Reading a minibinder interface on a DUF4878 domain-containing protein

A valine on one of the target's strands lay beneath the first helix of a 93-residue minibinder, offering a hydrophobic foothold amid polar neighbours. The target was a DUF4878 domain-containing protein from unclassified candidate division Zixibacteria, possibly just one domain of it. All structures and binding changes here were predicted by computation, not observed.

Target sequence: MKKKKCSYSILVFLLFISCSSGNKPKDTVMSFFGAMRSADTLGIERTLDLEQILAERKNEFLETGRTAEAESLNKDKLIGELTVGNLNQMWLKNQIVVGKTEKQGDTATVEVSFIDTNTGTQYYNKMALYRKDKVWKIFAFKVLK

Starting binder: ESIEDRLDNLQYLIQLAYYQFKYRYGGSPEDEEFLAILESLFEQVESILNSDDDLEDYEEEYEEIFESYKSALQERFGYEGDPDNFDFEEYLQ

Predicted complex (target, then binder):
């Protein structure tokens, strides 16, 4: 009987968050990307505050002059972008590294790095989270750039 | 802040270094050695983070792993600054 320990190599980090406690901001972010990879709509709903993410995404479109896209965006379209659409493809074609956490009480930011697997070029994002009822949820991230 | 927070950050730095270098390295023995060192350091941090122990008891181990990572950057790239500020774009061809 083959057994695998939680201390897997650096190469499998995104597939194995099972050994970490489930109560850290980093754990929510890792679960979110796992849900994106498996097109798990319920997992996305558990890890994101969709109302706030939608509002921030619309604002991002407006700030860059893409008003038609902001006006047409809704929760179903956002979930579609995260599970099967361009946002899913844009992020998941990279190696994703999750880790740098800055926590202050019931809020946190988690840095996420996207490393292009062809060039090694790094892009990063800071995901903002809050804790309510001992559950961390992502309420903001940026997509553009 | 906490030892756990420091270990998490160190693991993140090691992973960034590993993947940024992995997709650019030229395959020399020196390059392979650097990647092997990073894999070893990642696994050491992961082992501590997954332990049932009070992580505040691991300050000496954290310092040793951090210094090993810092030394690896110095040996491979000549970098002598703060590992948090290391910019691989400046050192990778």
């Amino acid at each position: 009987m083959k057994k695998k320990k939680c201390s897997y190599s650096i190469l499998v980090f995104l597939l194995f968050i099972s050994c970490s406690s489930g109560n850290k901001p980093k754990d929510t972010v890792m679960s979110f990307f796992g849900a994106m990879r498996s097109a798990d709509t319920l997992g996305i709903e558990r890890t994101l505050d969709l109302e706030q993410i939608l509002a921030e995404r619309k604002n991002e479109f407006l700030e860059t002059g893409r008003t038609a896209e902001a006006e047409s965006l809704n929760k179903d379209k956002l979930i579609g972008e995260l599970t099967v659409g361009n946002l899913n493809q844009m992020w998941l074609k990279n190696q994703i590294v999750v880790g740098k956490t800055e926590k202050q009480g019931d809020t946190a930011t988690v840095e996420v790095s996207f490393i292009d697997t062809n060039t090694g070029t790094q892009y990063y994002n800071k995901m903002a989270l809050y804790r309510k009822d001992k559950v961390w949820k992502i309420f903001a991230f940026k997509v553009l750039k | 802040e906490s030892i756990e927070d420091r270990l998490d950050n160190l693991q993140y730095l090691i992973q960034l270094a590993y993947y940024q270098f992995k997709y650019r390295y030229g395959g020399s023995p020196e390059d392979e050695e650097f990647l092997a060192i990073l894999e070893s350091l990642f696994e050491q941090v992961e082992s501590i983070l997954n332990s049932d122990d009070d992580l505040e008891d691991y300050e000496e181990e954290y310092e040793e792993i951090f210094e090993s990572y810092k030394s690896a950057l110095q040996e491979r790239f000549g970098y002598e600054g703060d590992p948090d500020n290391f910019d691989f774009e400046e050192y990778l061809q």

Each round made swaps in the binder and compared the result with the template, the best design so far.

Round 1 tried Tyr12Arg/Leu16Phe/Tyr23Phe/Phe42Trp. Tyr12 lay along target Val97 to Lys100 and hydrogen-bonded to target Glu111 and Ser113. Leu16 touched target Val97, Tyr23 touched target Gln95 and Thr117, and Phe42 had no steady partner. Computed binding fell sharply. The variant could not be placed reliably, perhaps because it lacked the well-connected Tyr12, although any of the swaps could have contributed.

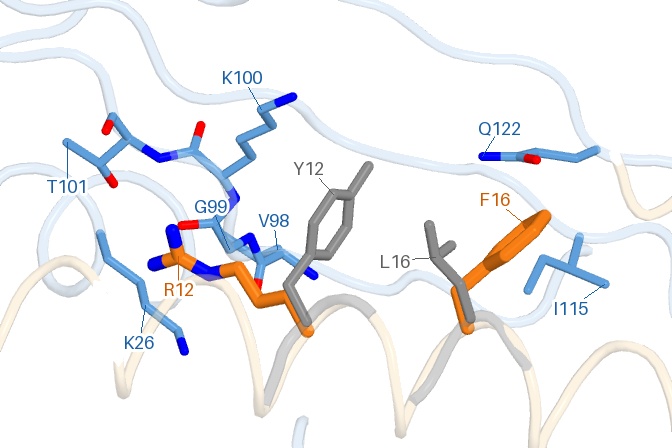
Tyr12Arg and Leu16Phe are overlaid on the template's pose near target Lys100 and Ile115, with old side chains gray, new ones orange and target residues blue. The close-ups each come from a single predicted structure, whose polar contacts are dashed; the text follows the consensus of the predictions, so the two can differ.

Round 2 paired Leu16Ile/Phe86Lys, changing the leucine on target Val97 and a loop residue without lasting contacts. The modelled interaction got stronger, and this became the template. Ile16 kept target Val97 and added Ser113, while Lys86 reached target Tyr124. The binder's second helix also engaged target Cys6, Tyr8 and Ile10, so the gain may have been spread widely.

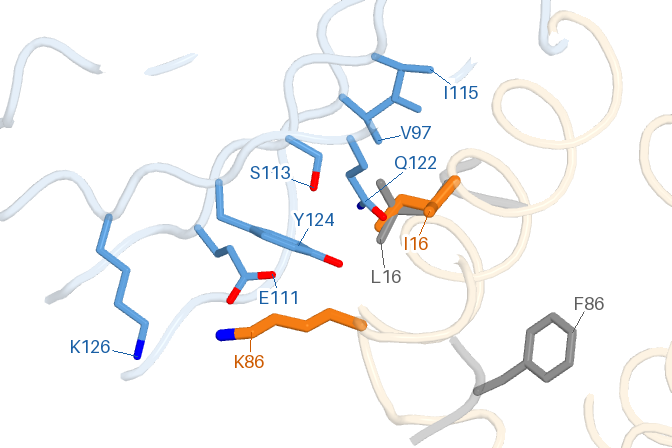
Leu16Ile and Phe86Lys are shown with target Val97, Ser113 and Tyr124.

In round 3 came Ile14Val/Tyr23Asp/Glu46Leu. Ile14 grazed target Ile10, Tyr23 rested on target Ile115 and Thr117, and Glu46 met target Tyr8. The variant underperformed badly in silico, with no dependable binding arrangement. A short, charged aspartate would plausibly cover that isoleucine poorly, though it was not tested alone.

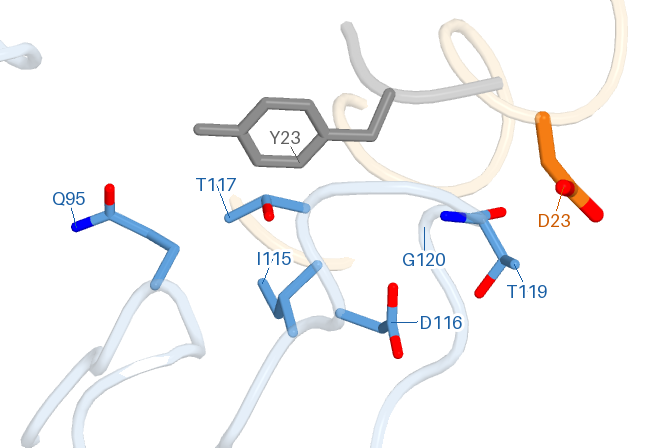
Tyr23Asp is overlaid on the template's pose beside target Gln95, Ile115 and Thr117.

Round 4, Gln20Ser/Glu89Tyr, replaced residues that both hydrogen-bonded to target Gln122, Glu89 through the target's backbone. The pair was predicted to be harmless but no help, and the template stayed. Ser20 only skimmed the surface, while Tyr89 still leaned on target Gln122. Those hydrogen bonds therefore seemed dispensable.

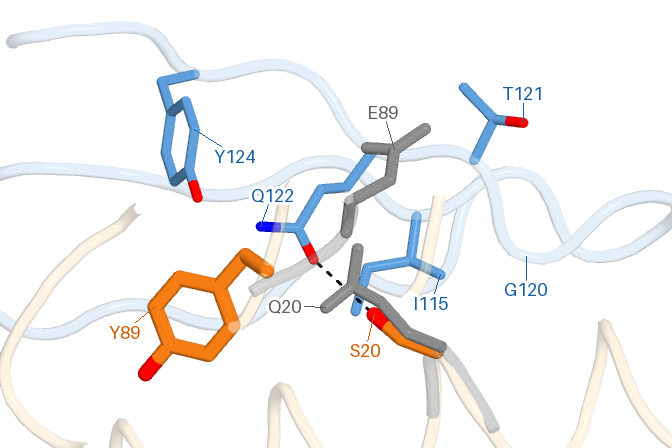
Gln20Ser and Glu89Tyr appear with target Ile115, Gln122 and Tyr124.

Round 5 introduced Tyr19His/Lys86Asn. Tyr19 covered target Gln95, Val97 and Ile115 and hydrogen-bonded to the backbone of target Ile10; Lys86 touched target Tyr124. Computed binding went down. His19 kept only target Gln95, Asn86 lost its partner, and the binder's Ile16 slipped off target Val97. The smaller, more polar ring probably left the hydrophobic patch less well covered.

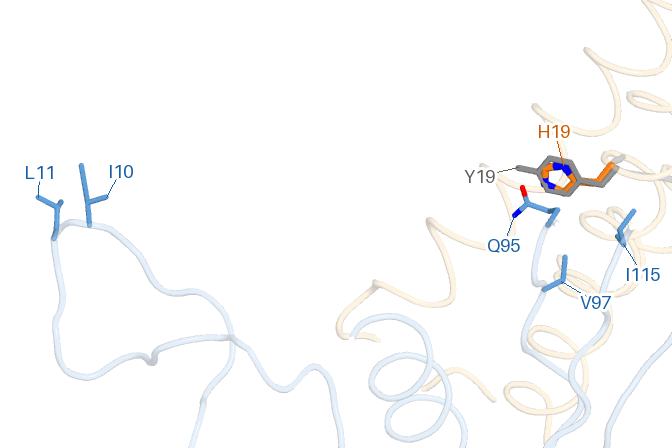
Tyr19His is shown among target Ile10, Gln95, Val97 and Ile115.

Round 6 combined Tyr12Arg/Asn50Arg/Glu89Asn. Tyr12 bridged the target strands carrying Val97 and Glu111, while Asn50 and Glu89 hydrogen-bonded to the backbone at target Cys6 and Gln122, respectively. The set was predicted to be very harmful, and no trustworthy complex emerged. Arginine might seem a natural partner for target Glu111, but it probably could not reproduce the packing of a rigid ring.

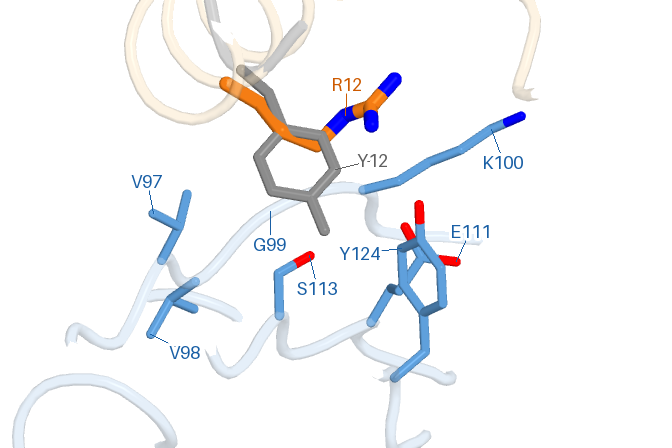
Tyr12Arg is shown with target Val97, Lys100, Glu111 and Ser113.

For round 7 the swaps were Arg24Thr/Asp52Trp. Arg24 lay against target Gly120, and Asp52 formed salt bridges with target Lys2 and Lys5. Computed binding was essentially unchanged, so the template was kept. Thr24 just brushed target Thr119 and Gly120, and Trp52 found no steady partner. Exposed salt bridges compete with water, which may explain why these were expendable.

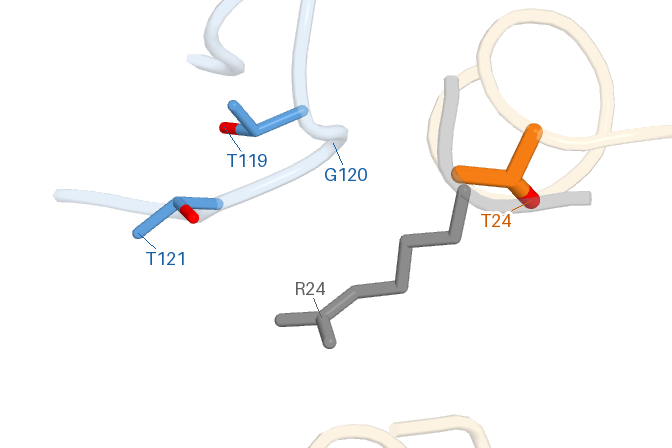
Arg24Thr appears beside target Thr119 and Gly120.

Round 8 brought Gln20Arg/Tyr25Arg/Glu39Asp. Gln20 hydrogen-bonded to target Gln122, Tyr25 had no regular contact, and Glu39 touched target Ile10. The variant outperformed the template in silico and replaced it. Arg20 lay across target Ile115 and Gln122, and Asp39 met target Ser9 and hydrogen-bonded to the backbone of Ile10, while Arg25 stayed unengaged. Arginine's long stem and aspartate's new bond could each have helped.

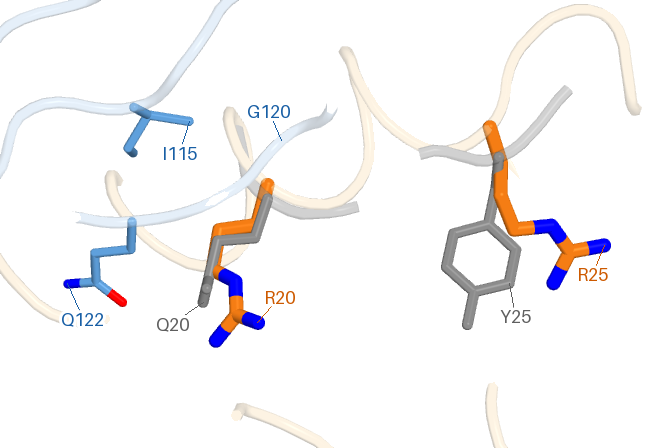
Gln20Arg and Tyr25Arg are shown with target Ile115, Gly120 and Gln122.

Round 9 tested Glu1Met/Asp8Glu/Glu33Arg/Phe88Met. Only Asp8 had a steady contact, a salt bridge to target Lys26. Together the swaps were predicted to be helpful, and all were carried forward. Glu8 paired with target Lys24, and Met88 settled on target Gln122 and Tyr124, perhaps because a flexible chain fitted where a ring had not. Met1 and Arg33 remained free. Elsewhere, the binder's Tyr23 gained a hydrogen bond to target Gln95, and its Asp84 a salt bridge to target Lys100.

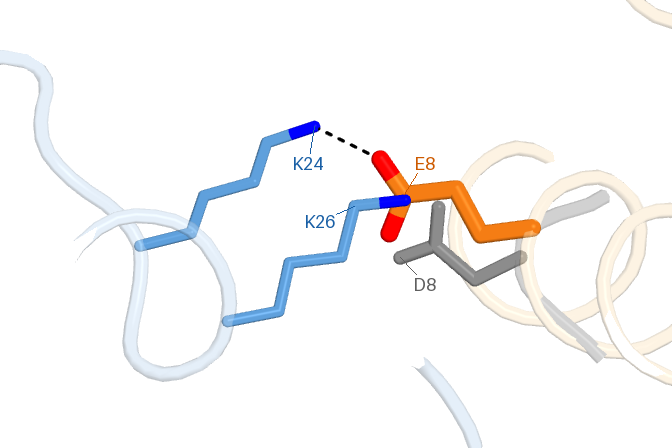
Asp8Glu is shown with target Lys24 and Lys26.

Round 10 made the swaps Ile16Leu/Tyr91Phe. Ile16 touched target Val97, Ser113 and Gln122. Tyr91, in the binder's tail, nestled among target Met90, Trp91, Asn94, Phe114 and Tyr123, hydrogen-bonding to Asn94 and the backbones of Met90 and Tyr124. The modelled interaction became much weaker. The binder shifted, Phe91 lost all steady contact, and Leu16 only grazed the target. The missing hydroxyl had probably held the ring in place, though the leucine may have shared the blame.

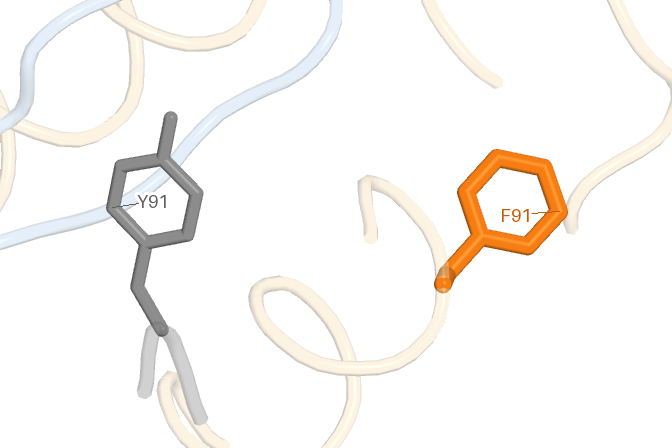
Tyr91Phe is shown with the old binder laid onto the new pose and no target residue near enough to draw.

Round 11 applied Met1Glu/Phe21Val/Asp84Tyr/Met88Phe. Met1 and Phe21 had no lasting partners, Asp84 paired with target Lys100, and Met88 touched target Gln122 and Tyr124. This variant underperformed in silico. Tyr84 hardly reached the lysine, Phe88 disengaged, and the binder's Glu89 lost its backbone bond to target Tyr124. A loosened tail was a plausible cause.

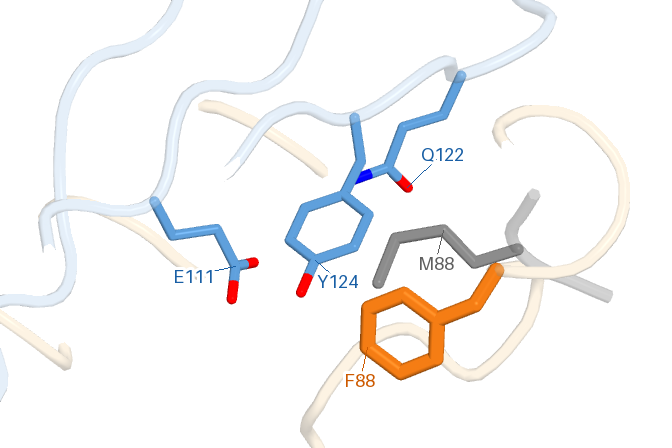
Met88Phe appears with target Glu111, Gln122 and Tyr124.

Round 12 tried Asn9Asp/Met88Arg. Asn9 skirted target Gly99 to Thr101, and Met88 lay on target Gln122 and Tyr124. Computed binding went up, giving a new template. Arg88 retained both contacts and added a salt bridge to target Glu111, while Asp9 remained peripheral and the binder's Asp84 lost its bridge. Arginine, offering both a flexible stem and a complementary charge, was the likelier contributor.

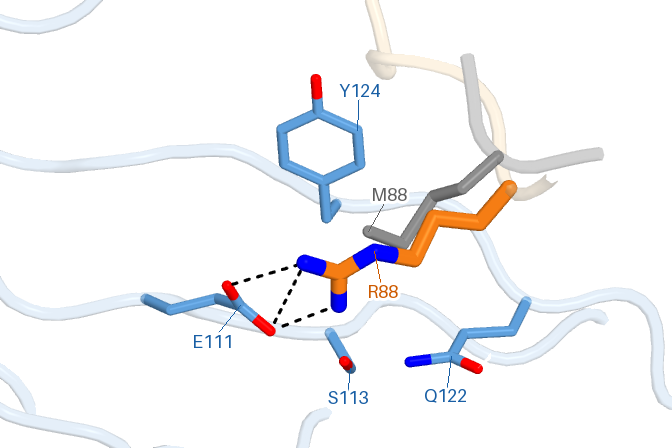
Met88Arg is shown with target Glu111, Ser113, Gln122 and Tyr124.

Round 13 consisted of Tyr12His/Arg20Leu/Asn50Thr/Asn85Tyr. Tyr12 still bonded to target Glu111 and Ser113, Arg20 covered target Ile115 and Gln122, Asn50 held the backbone of target Cys6, and Asn85 brushed target Gln122. Predicted binding dropped steeply, leaving the binder's position uncertain. Histidine may have been too short to span tyrosine's site, but the accompanying swaps clouded that reading.

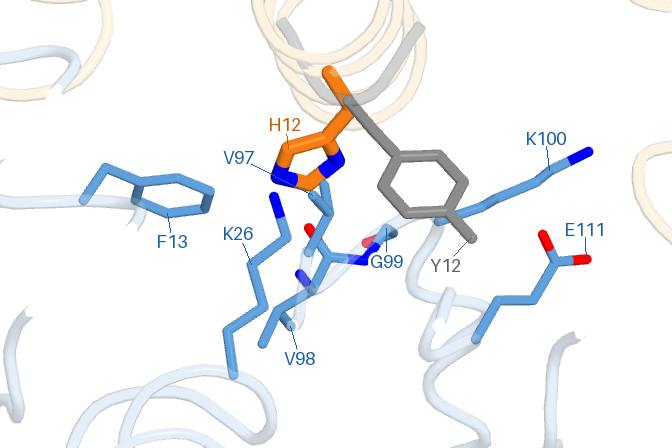
Tyr12His is shown near target Val97, Lys100 and Glu111.

Round 14 involved Tyr12Phe/Ile14Phe/Tyr23Asn/Glu90Gln. Tyr12 had its usual partners, Ile14 grazed target Ile10, Tyr23 hydrogen-bonded to target Gln95 and touched Thr117, and Glu90 met target Tyr124. In silico, the variant greatly underperformed and had no convincing pose. Phenylalanine lacks the hydroxyl needed for bonding to target Glu111 and Ser113, so a ring alone may not suffice; losing the ring at binder position 23 could also have mattered.

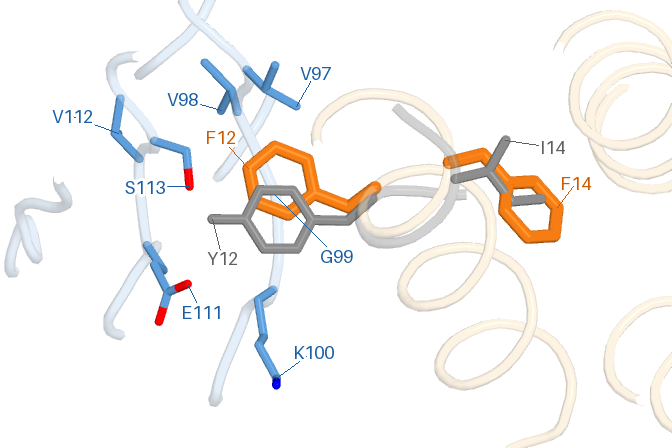
Tyr12Phe and Ile14Phe are overlaid on the template's pose with target Val97, Glu111 and Ser113.

Round 15 used Tyr19Gln/Arg20Asn/Arg24Leu/Glu89Met. Tyr19 covered target Gln95, Val97 and Ile115, and Arg20 target Ile115 and Gln122. Arg24 skimmed target Thr119 and Gly120, while Glu89 touched target Tyr123 and paired backbones with Tyr124. The combination was predicted to be severely harmful, and its contacts could not be assigned reliably. Shrinking both residues over target Ile115 may have uncovered too much hydrophobic surface.

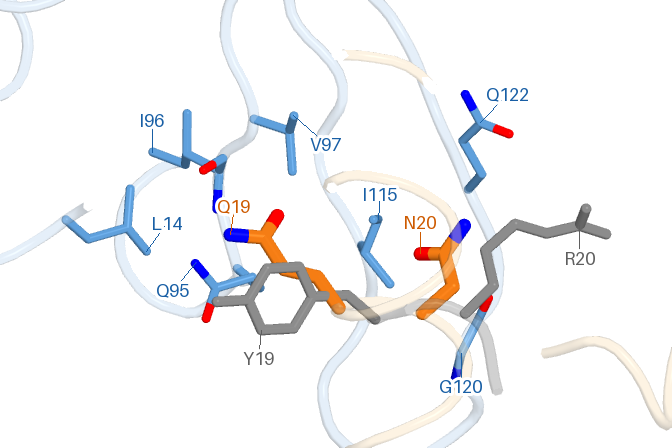
Tyr19Gln and Arg20Asn are overlaid on the template's pose near target Val97, Ile115 and Gln122.

Round 16 joined Tyr12Thr/Gln15Tyr, altering the tyrosine across the target's strands and a glutamine touching target Ile10 and Val97. The modelled interaction weakened drastically, with no settled placement. Threonine keeps a hydroxyl but probably lacked the reach to use it, and the added ring may have crowded its neighbours.

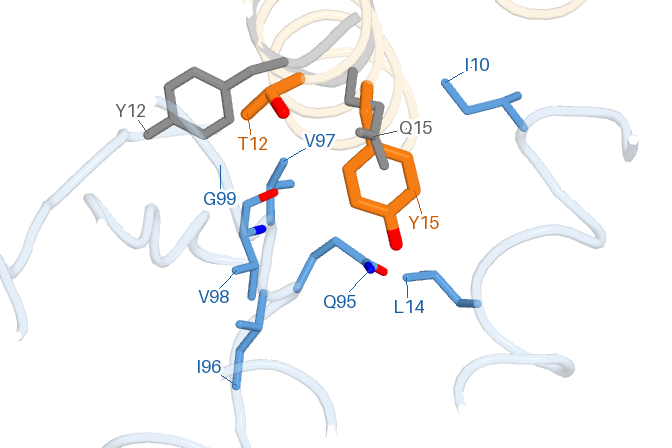
Tyr12Thr and Gln15Tyr are overlaid on the template's pose with target Ile10, Val97 and Gly99.

Round 17 changed the tail with Tyr91Asp/Leu92Asn. Tyr91 occupied the site around target Met90, Trp91 and Phe114, and Leu92 lay along target Lys142 to Lys145. Computed binding went far down. Asp91 kept only target Tyr123 and the backbone bond to Tyr124, Asn92 kept only target Lys142, and the binder's Gln93 lost its backbone bond to target Lys145. Small polar groups apparently could not replace the larger side chains' packing.

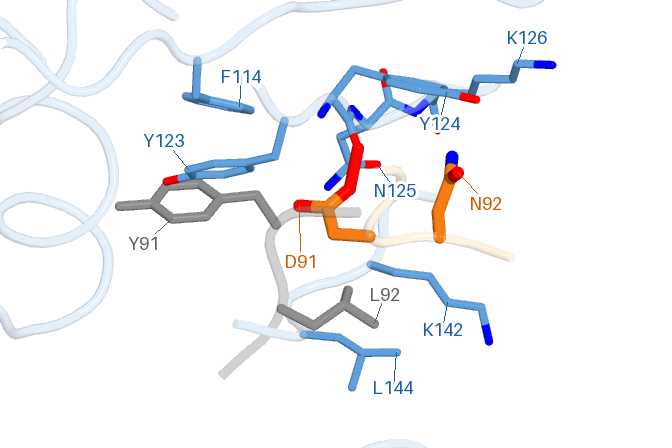
Tyr91Asp and Leu92Asn appear with target Phe114, Tyr123, Tyr124 and Lys142.

Round 18 tested Ile16Leu/Arg20Gln/Arg88Phe/Tyr91Phe. Ile16 touched target Val97 and Gln122, Arg20 target Ile115 and Gln122, and Arg88 paired with target Glu111, while Tyr91 filled its usual site. The modelled interaction got weaker. The binder shifted and neither phenylalanine held a contact, although Leu16 kept target Val97 and Gln20 hydrogen-bonded to target Gln122. A poorly anchored tail again seemed likely, but the contacts did not explain why the loss was milder than in round 10.

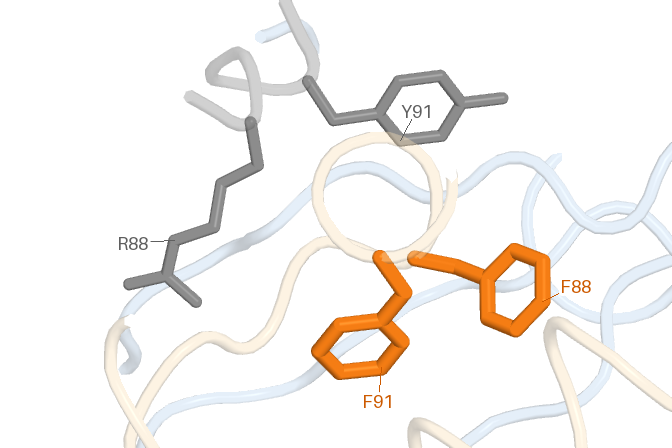
Tyr91Phe and Arg88Phe are shown with the old binder laid onto the new pose and no target residue within drawing range.

The best design was the template from round 12, which far outperformed the start in silico and had a confidently modelled interface. Relative to the start, it carried Glu1Met/Asp8Glu/Asn9Asp/Leu16Ile/Gln20Arg/Tyr25Arg/Glu33Arg/Glu39Asp/Phe86Lys/Phe88Arg.

Final binder: MSIEDRLEDLQYLIQIAYYRFKYRRGGSPEDERFLAILDSLFEQVESILNSDDDLEDYEEEYEEIFESYKSALQERFGYEGDPDNKDREEYLQ

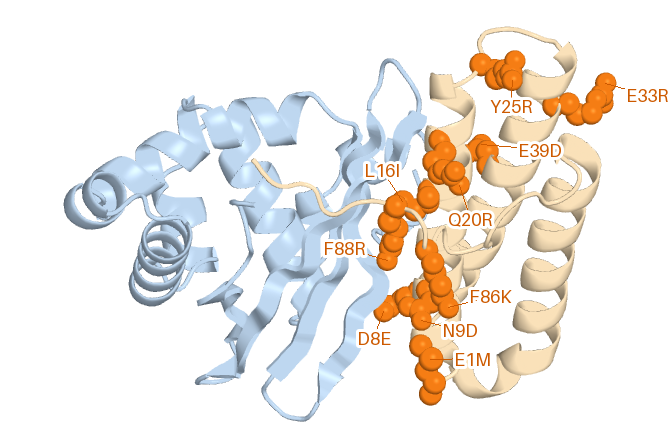
The whole final complex is shown with the target pale blue, the binder pale orange and side chains changed from the start as orange spheres.

Although no swap was tested alone, the predictions favored tyrosines at binder positions 12 and 91, where rings packed and hydroxyls could bond, to target Glu111 and Ser113 or to target Met90 and Asn94. They favored covering target Gln95, Val97, Ile115 and Thr117 with binder Ile16, Tyr19, Arg20 and Tyr23. In the tail, they preferred a flexible, positive side chain at 88 near target Glu111, leucine at 92, and intact backbone pairing with target Tyr124, Val143 and Lys145. Binder Glu8 beside target Lys24 and Lys26, and Asp39 at target Ile10, offered plausible support, while binder positions 24 and 52 appeared tolerant. The predictions argued against replacing Tyr12, putting phenylalanine at 88 or 91, and placing small polar residues at 19, 23, 91 or 92.